# Tuning a nanobody against a Sphingomonadales RNA-binding protein

The target, an RNA-binding protein from Sphingomonadales: MRVDKFLWFTRLTKTRAMAQAVAAGGHMRIDGRVIDRAHINVAPGNVLSFPLHDRVRVIRIEALPVRRGPAPEARACYSDLSPPPVDGGLAGT

The starting binder, a 126-residue nanobody: QVQLQESGGGLVAAGGSLRLSCAASGNIDPLFLMGWYRQAPGKERELVASIIYDFSPIYADSVKGRFTISRDNAKNTVYLAMASLKPEDTAVYYCAAISVKDATPNPFGASSMHYWGQGTQVTVSS

Folding the sequences together gives this model.
Amino acid sequence: MRVDKFLWFTRLTKTRAMAQAVAAGGHMRIDGRVIDRAHINVAPGNVLSFPLHDRVRVIRIEALPVRRGPAPEARACYSDLSPPPVDGGLAGT
Amino acid sequence: QVQLQESGGGLVAAGGSLRLSCAASGNIDPLFLMGWYRQAPGKERELVASIIYDFSPIYADSVKGRFTISRDNAKNTVYLAMASLKPEDTAVYYCAAISVKDATPNPFGASSMHYWGQGTQVTVSS
């Protein structure tokens, strides 16, 4: 499954355009390897690491979505390993 | 497995500077998080700074603006530039890391780290 489609279907991004920008922007890693193409394929067990909205997102793929479904269906496709978004987790540059 | 080797500790006067280095070696899958922790006598080990790959770093409030973490992913090496050192910065400084395969939620706590260095003493005299 294309990584940009995965990001969009799982609601990790709100738009397909954002999914393509995140995947092609040169800052996403799949299993620690930097990618620069939005059409790279992903599979269950891959760990995605990427910046989004001034935070780092880290997720493990658990299943590939078949559609952009409701939020519970989308959330079942990955485990969220990201740093917490609350006050204690961020420090800045 | 993975071995972490710290260097650059020592004795320095208050207001001085030091630069710590930590090199990872061994069977290295990509280390997704590397960081510095410190333990003063009689205190728990606390986070100083951490970095996920080459993303924006995270700092403890007590060192923000004085310490800078940076990382050379090609060498699997992380650096801690320490400036404006204070006597309260006196501690053993530990390098720690976790591989992407072992990533967990809330990976910043000392209990979440899978690899540790031996530690390097930093002493700041008044």
């Amino acid at each position: 499954m294309r990584v940009d489609k995965f990001l969009w279907f799982t609601r990790l991004t709100k738009t397909r355009a954002m999914a393509q920008a995140v995947a092609a922007g040169g800052h996403m890693r799949i299993d620690g390897r930097v990618i620069d193409r939005a059409h790279i394929n992903v599979a269950p067990g891959n760990v995605l690491s990427f910046p989004l909205h001034d935070r780092v997102r880290v997720i493990r793929i658990e299943a590939l979505p078949v559609r952009r479904g409701p939020a519970p269906e989308a959330r079942a496709c990955y485990s969220d390993l990201s740093p917490p978004p609350v006050d204690g987790g961020l420090a800045g540059t | 497995q993975v071995q972490l080797q710290e260097s650059g500790g020592g004795l320095v006067a208050a207001g001085g500077s030091l630069r710590l280095s930590c090199a990872a070696s061994g069977n290295i899958d990509p280390l997704f998080l590397m960081g510095w922790y410190r333990q003063a006598p009689g205190k728990e080990r606390e986070l100083v700074a951490s970095i996920i790959y080459d993303f924006s770093p995270i700092y403890a409030d007590s060192v923000k603006g004085r310490f800078t973490i940076s990382r050379d992913n090609a060498k699997n090496t992380v650096y801690l530039a320490m400036a404006s050192l204070k006597p309260e910065d006196t501690a053993v400084y530990y390098c720690a890391a976790i591989s992407v395969k072992d990533a967990t939620p809330n990976p910043f706590g000392a209990s979440s780290m899978h690899y540790w260095g031996q530690g390097t003493q930093v002493t700041v005299s008044s």

The site combines target strand residues, including V47, S49, P51, V56, V58 and R60, with loop residues around H27 to G32 and L81 to P84. The binder meets it mainly through its three variable loops: CDR1 brings P30 and F32, CDR2 brings I52 to F55 and I58, and CDR3 brings V100, P105 and F108.

All structures and binding effects here are computed, not measured. Numbering is sequential along each chain. Each step mutates the current lead, initially the starting binder, and only improvements carry forward.

## Step 1: Y53->R + F55->L

Evaluating Y53->R + F55->L gives much poorer predicted binding. In the lead, Y53 lies against target R29, G32 and S49, while F55 covers target S49, F50, P51 and V56. Without these rings the binder finds no reliable pose. Arginine may also be repelled by target R29.

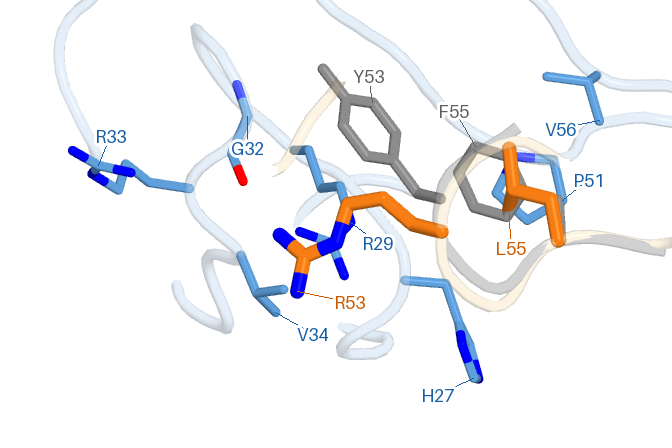
Y53->R + F55->L overlaid on the earlier pose, with old side chains gray, new ones orange and target residues, including R29, G32, P51 and V56, blue. Each close-up shows one of several predicted models, with close polar atoms joined by dashes; the text goes by what most predictions agree on, which may be fewer bonds.

## Step 2: F108->L + G109->S

Carrying F108->L + G109->S, the binder is predicted to bind better and becomes the current lead. Leucine keeps phenylalanine's nonpolar contact with target P83 and P84, so a ring seems unnecessary here. Position 109 has no stable contact before or after. Binder I58 now reaches target P83, and binder P30 leaves target R33, but nothing clearly explains the gain.

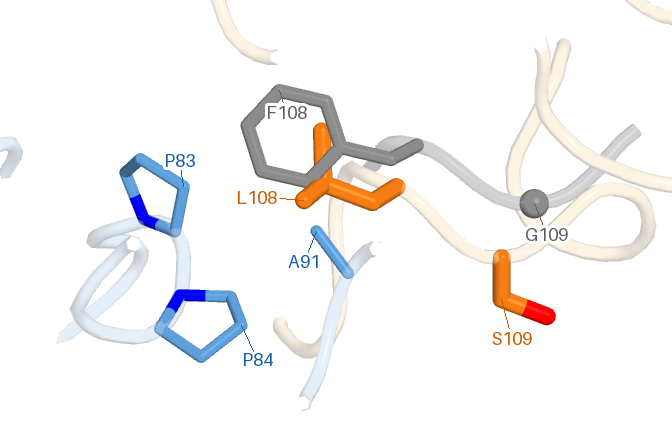
F108->L + G109->S beside target P83, P84 and A91.

## Step 3: Y53->S + I58->T

After Y53->S + I58->T, predicted affinity is far lower, and the pose is uncertain. Serine probably cannot replace tyrosine's broad face against target R29, G32 and S49. Threonine also makes the side chain that met target P83 smaller and more polar.

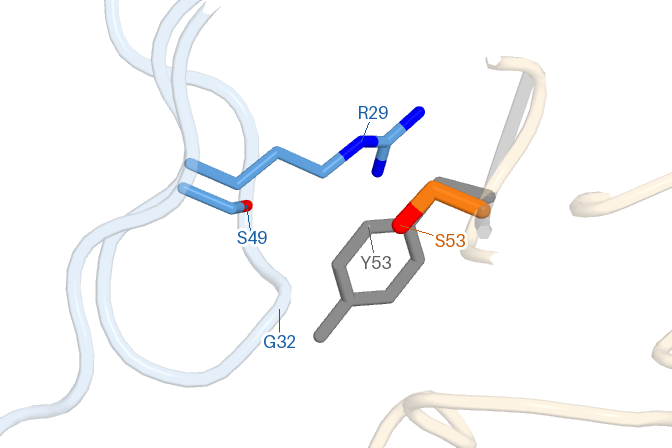
Y53->S with target R29, G32 and S49.

## Step 4: I52->R + A103->V

Introducing I52->R + A103->V sharply lowers predicted affinity and leaves no trustworthy pose. I52 rests on target P83, a nonpolar surface likely to suit a long, charged side chain poorly. A103 hydrogen-bonds to target R60 through a backbone contact, so valine's effect is harder to judge.

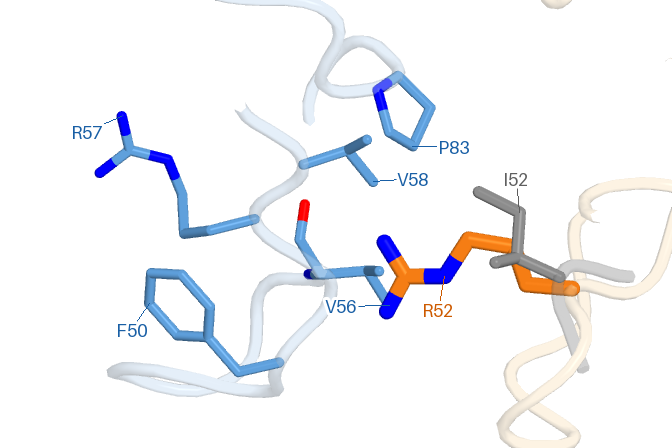
I52->R overlaid on the earlier pose, near target V56, R57, V58 and P83.

## Step 5: F32->D + Y53->D

With F32->D + Y53->D introduced, computed affinity falls steeply, and the binder cannot be placed reliably. Binder F32 covers target V58, where a carboxylate would probably lose water without gaining a partner. Aspartate at 53 might attract target R29, but it gives up the ring.

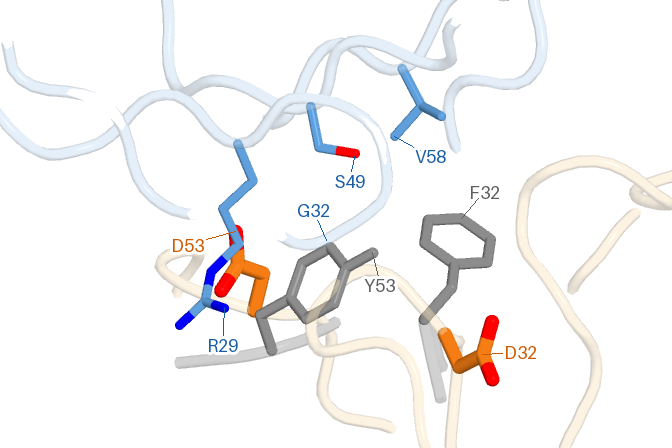
F32->D + Y53->D overlaid on the earlier pose, with target R29, G32, S49 and V58.

## Step 6: P105->S + L108->G

Modeling suggests that the binder loses affinity upon P105->S + L108->G. Proline sits against target L81, whereas serine only grazes L81 and D80. Glycine gives up leucine's hold on target P83 and P84. Thinner nonpolar contact along this target loop is the likely cost.

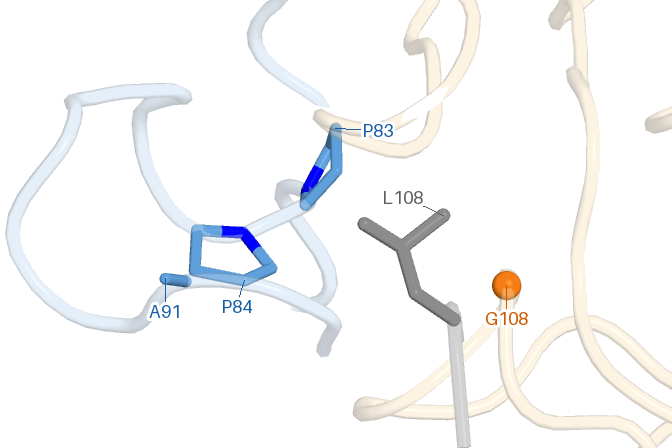
L108->G beside target P83, P84 and A91.

## Step 7: I52->R + F55->L

Evaluating I52->R + F55->L yields a prediction of far weaker binding, with no dependable pose. A charge replaces the isoleucine on target P83, and the ring spanning target S49 to P51 and V56 disappears. Both mutations have appeared only in pairs, so either could be responsible.

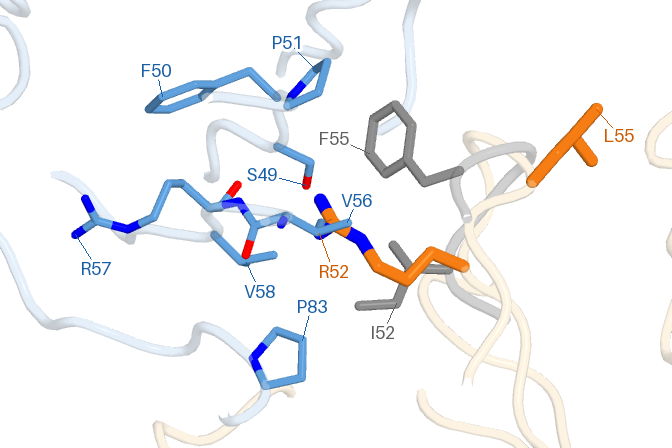
I52->R + F55->L overlaid on the earlier pose, with target S49, P51, V56 and P83.

## Step 8: Y53->L + V100->I

Carrying Y53->L + V100->I, the binder is expected to bind much worse than the current lead, and its pose is unresolved. Hydrophobicity alone may not replace tyrosine's flat ring beside target R29 and G32. Alternatively, isoleucine may crowd the spot where V100 meets target D31 and V47.

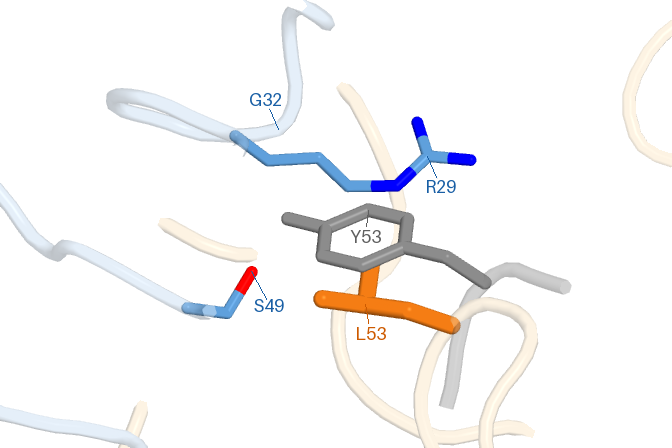
Y53->L with target R29, G32 and S49.

## Step 9: D54->E + F55->M

After D54->E + F55->M, modeled affinity is much lower, and no convincing pose emerges. D54 forms a salt bridge with target R29. Glutamate keeps the charge, but its extra length may misplace it. Flexible methionine may also cover target P51 and V56 less well than a ring.

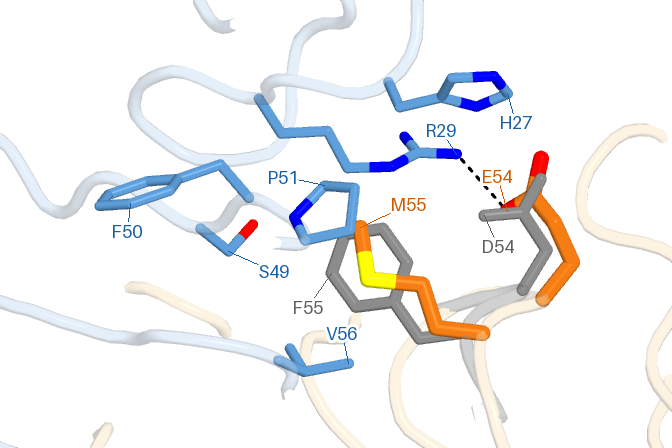
D54->E + F55->M with target R29, S49, P51 and V56.

## Step 10: A103->F + P105->G

Introducing A103->F + P105->G greatly lowers predicted affinity. Position 103 trades its backbone hydrogen bond with target R60 for contact with target L81, which glycine at 105 no longer reaches. The new ring apparently cannot compensate, and losing proline may loosen CDR3.

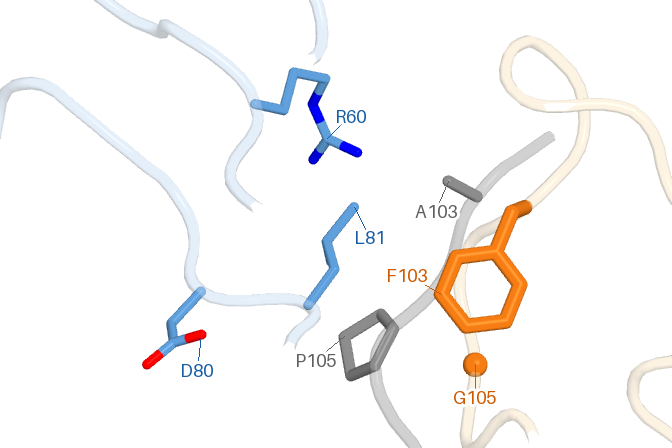
A103->F + P105->G with target R60, D80 and L81.

## Step 11: P30->G + L108->G

With P30->G + L108->G introduced, expected affinity drops heavily, and the pose becomes unreliable. The side chains that touched target G32 and target P83 and P84 are gone. L108->G cost less with its partner in step 6, so added flexibility in CDR1 may contribute.

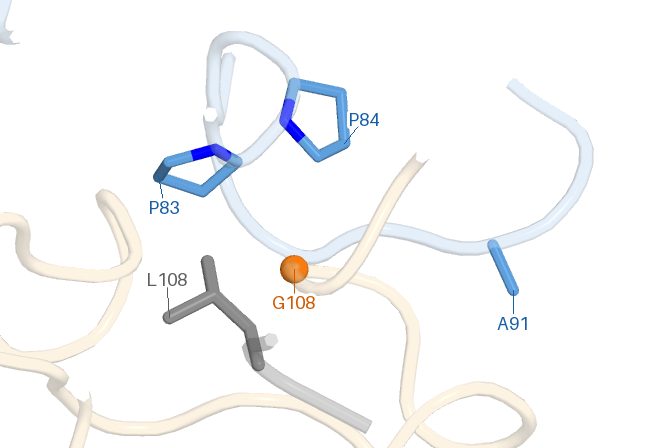
L108->G near target P83, P84 and A91.

## Step 12: Y53->V + V100->R

Modeling suggests a large loss of affinity upon Y53->V + V100->R, with no credible pose. Valine offers little of tyrosine's reach toward target R29, G32 and S49. Arginine at 100 could in principle pair with target D31, but may be too bulky beside target V47.

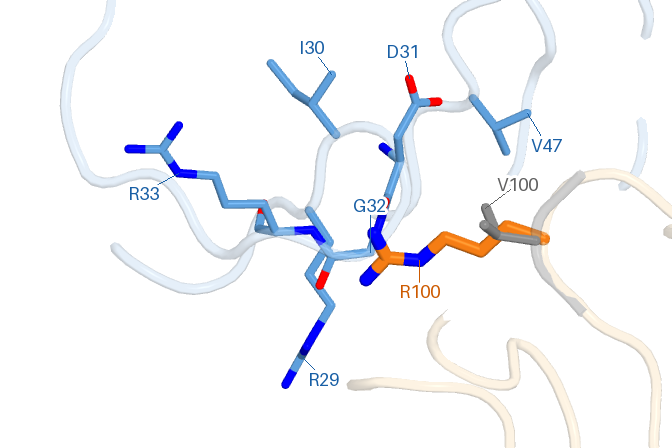
V100->R overlaid on the earlier pose, near target R29, D31 and V47.

## Step 13: I52->M + P105->N

Evaluating I52->M + P105->N gives far poorer computed binding, and the binder's placement is uncertain. Methionine stays nonpolar but lacks the branched shape that met target P83. Asparagine replaces the rigid proline on target L81 with a polar group, probably a poor match for leucine.

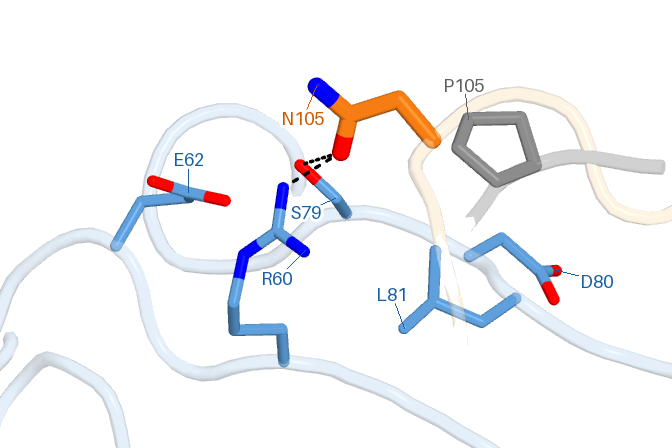
P105->N with target R60, D80 and L81.

## Step 14: F55->Y + S112->A

Carrying F55->Y + S112->A, the binder is predicted to bind better and becomes the current lead. Tyrosine keeps the ring against target S49, P51 and V56, loses the F50 contact, and adds hydrogen bonds to the backbone of target H27 and S49. Position 112 makes no lasting contact either way. The new bonds are a plausible cause, although the mutations are not tested separately.

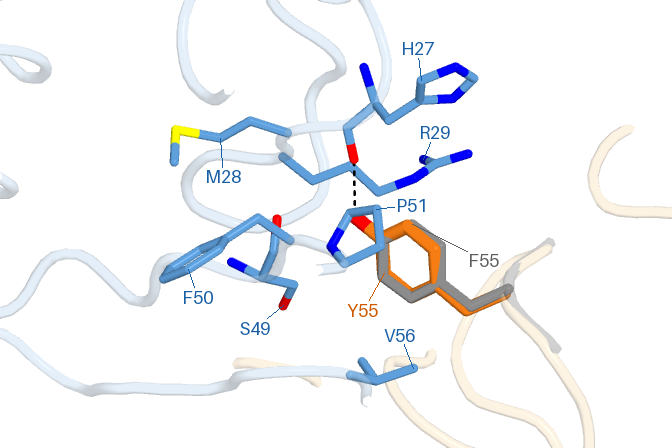
F55->Y with target H27, S49, P51 and V56.

## Step 15: V100->R + L108->M

After V100->R + L108->M, computed affinity is far lower, and no pose can be trusted. Arginine again displaces the compact valine at target D31 and V47. Methionine on target P83 and P84 is chemically the milder change, so suspicion falls mainly on arginine.

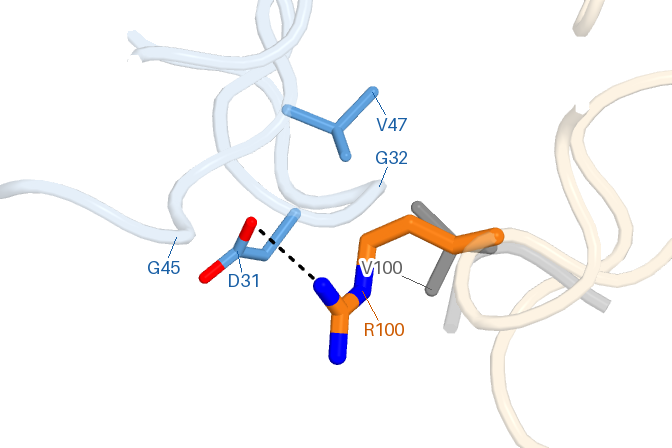
V100->R with target D31, G32 and V47.

## Step 16: F32->L + S56->A

Introducing F32->L + S56->A greatly raises predicted affinity, and this variant becomes the current lead. Leucine keeps the contact with target V58, perhaps fitting it more comfortably than a ring. Binder position 56 only brushes target V56 as either serine or alanine, and binder P30 loses touch with target G32. These contacts do not explain so large a gain.

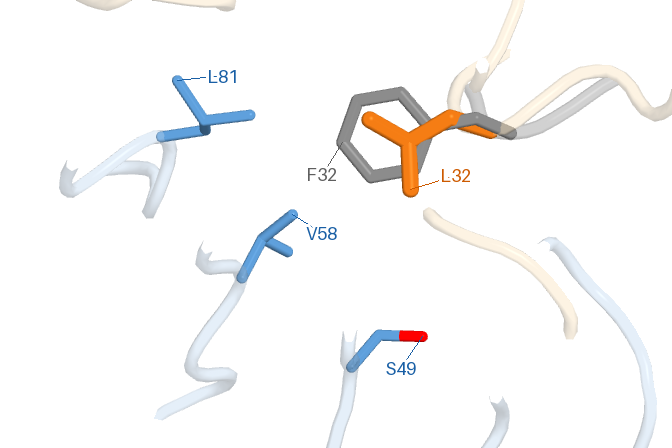
F32->L with target S49, V58 and L81.

## Step 17: L32->R + Y53->R

With L32->R + Y53->R introduced, modeled affinity plunges, and the pose is lost. One positive charge replaces the leucine on nonpolar target V58, and another replaces the ring beside positive target R29. Both look like chemical mismatches.

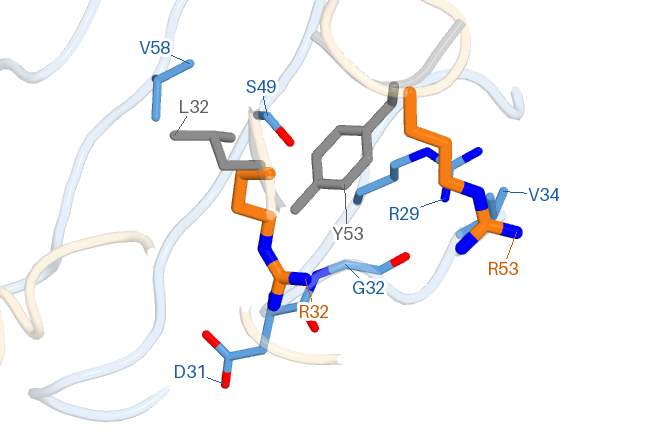
L32->R + Y53->R overlaid on the earlier pose, with target R29, G32, S49 and V58.

## Step 18: I58->A + V100->G

Modeling suggests that the binder loses much of its affinity upon I58->A + V100->G. Alanine no longer reaches target P83, and glycine only skims target V47, R60 and L81 where valine sat firmly on V47. Binder Y55 gains a hydrogen bond to target S49 and contact with target F50, apparently too little to offset the lost packing.

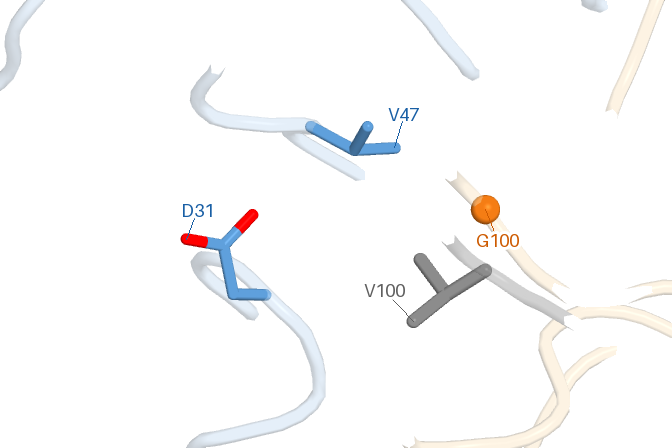
V100->G with target D31 and V47.

## Step 19: Y53->G + L108->G

Evaluating Y53->G + L108->G gives much weaker predicted binding, without a reliable pose. The mutations strip away the side chains facing target R29, G32 and S49 and target P83 and P84, probably weakening separate parts of the interface at once.

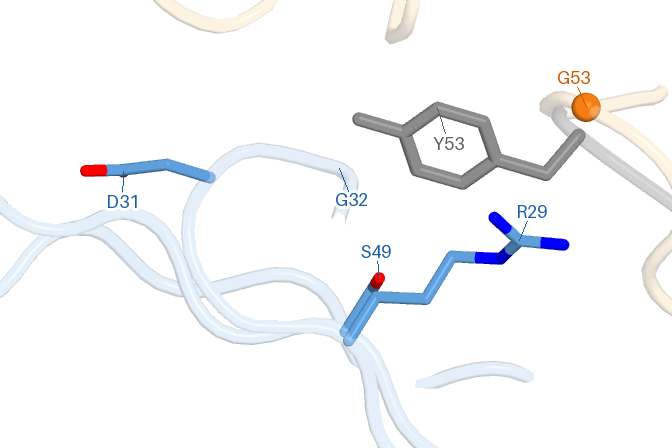
Y53->G with target R29, D31, G32 and S49.

## The final design

The best design is the lead from step 16: QVQLQESGGGLVAAGGSLRLSCAASGNIDPLLLMGWYRQAPGKERELVASIIYDYAPIYADSVKGRFTISRDNAKNTVYLAMASLKPEDTAVYYCAAISVKDATPNPLSASAMHYWGQGTQVTVSS

It carries F32->L + F55->Y + S56->A + F108->L + G109->S + S112->A. It is predicted to bind far better than the start, with a confidently modeled interface.

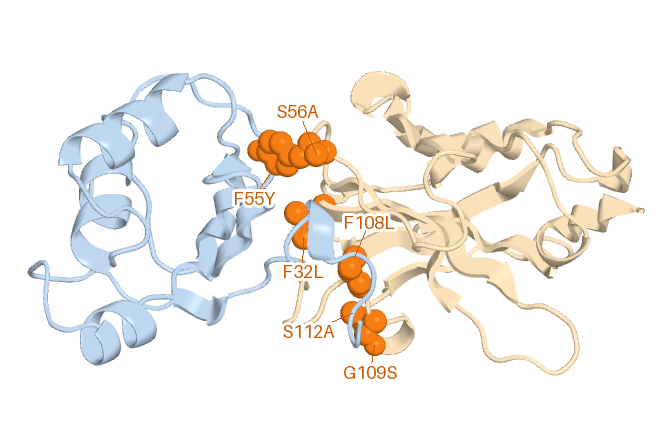
The final complex, with the target pale blue, the binder pale orange and side chains that differ from the start as orange spheres.

## What this target wants

Because all mutations come in pairs, preferences at single positions are inferences.

In CDR2, the predictions favor Y53 against target R29, G32 and S49, with D54 forming the salt bridge to R29. Every replacement of Y53 accompanies a large predicted loss, though no other aromatic is tried. Position 55 appears to need a ring over target P51 and V56, preferably tyrosine, which also hydrogen-bonds to the target backbone.

Elsewhere they favor medium-sized nonpolar side chains: binder L32 on target V58, V100 on target V47, P105 on target L81, and I52, I58 and L108 around target P83. They also favor keeping A103, with its backbone hydrogen bond to target R60.

The predictions argue against charges at binder positions 32, 52, 53 and 100, and against trimming contact residues to glycine or small polar side chains. Even conservative swaps at 52, 54 and 100 appear only in pairs predicted to bind far worse.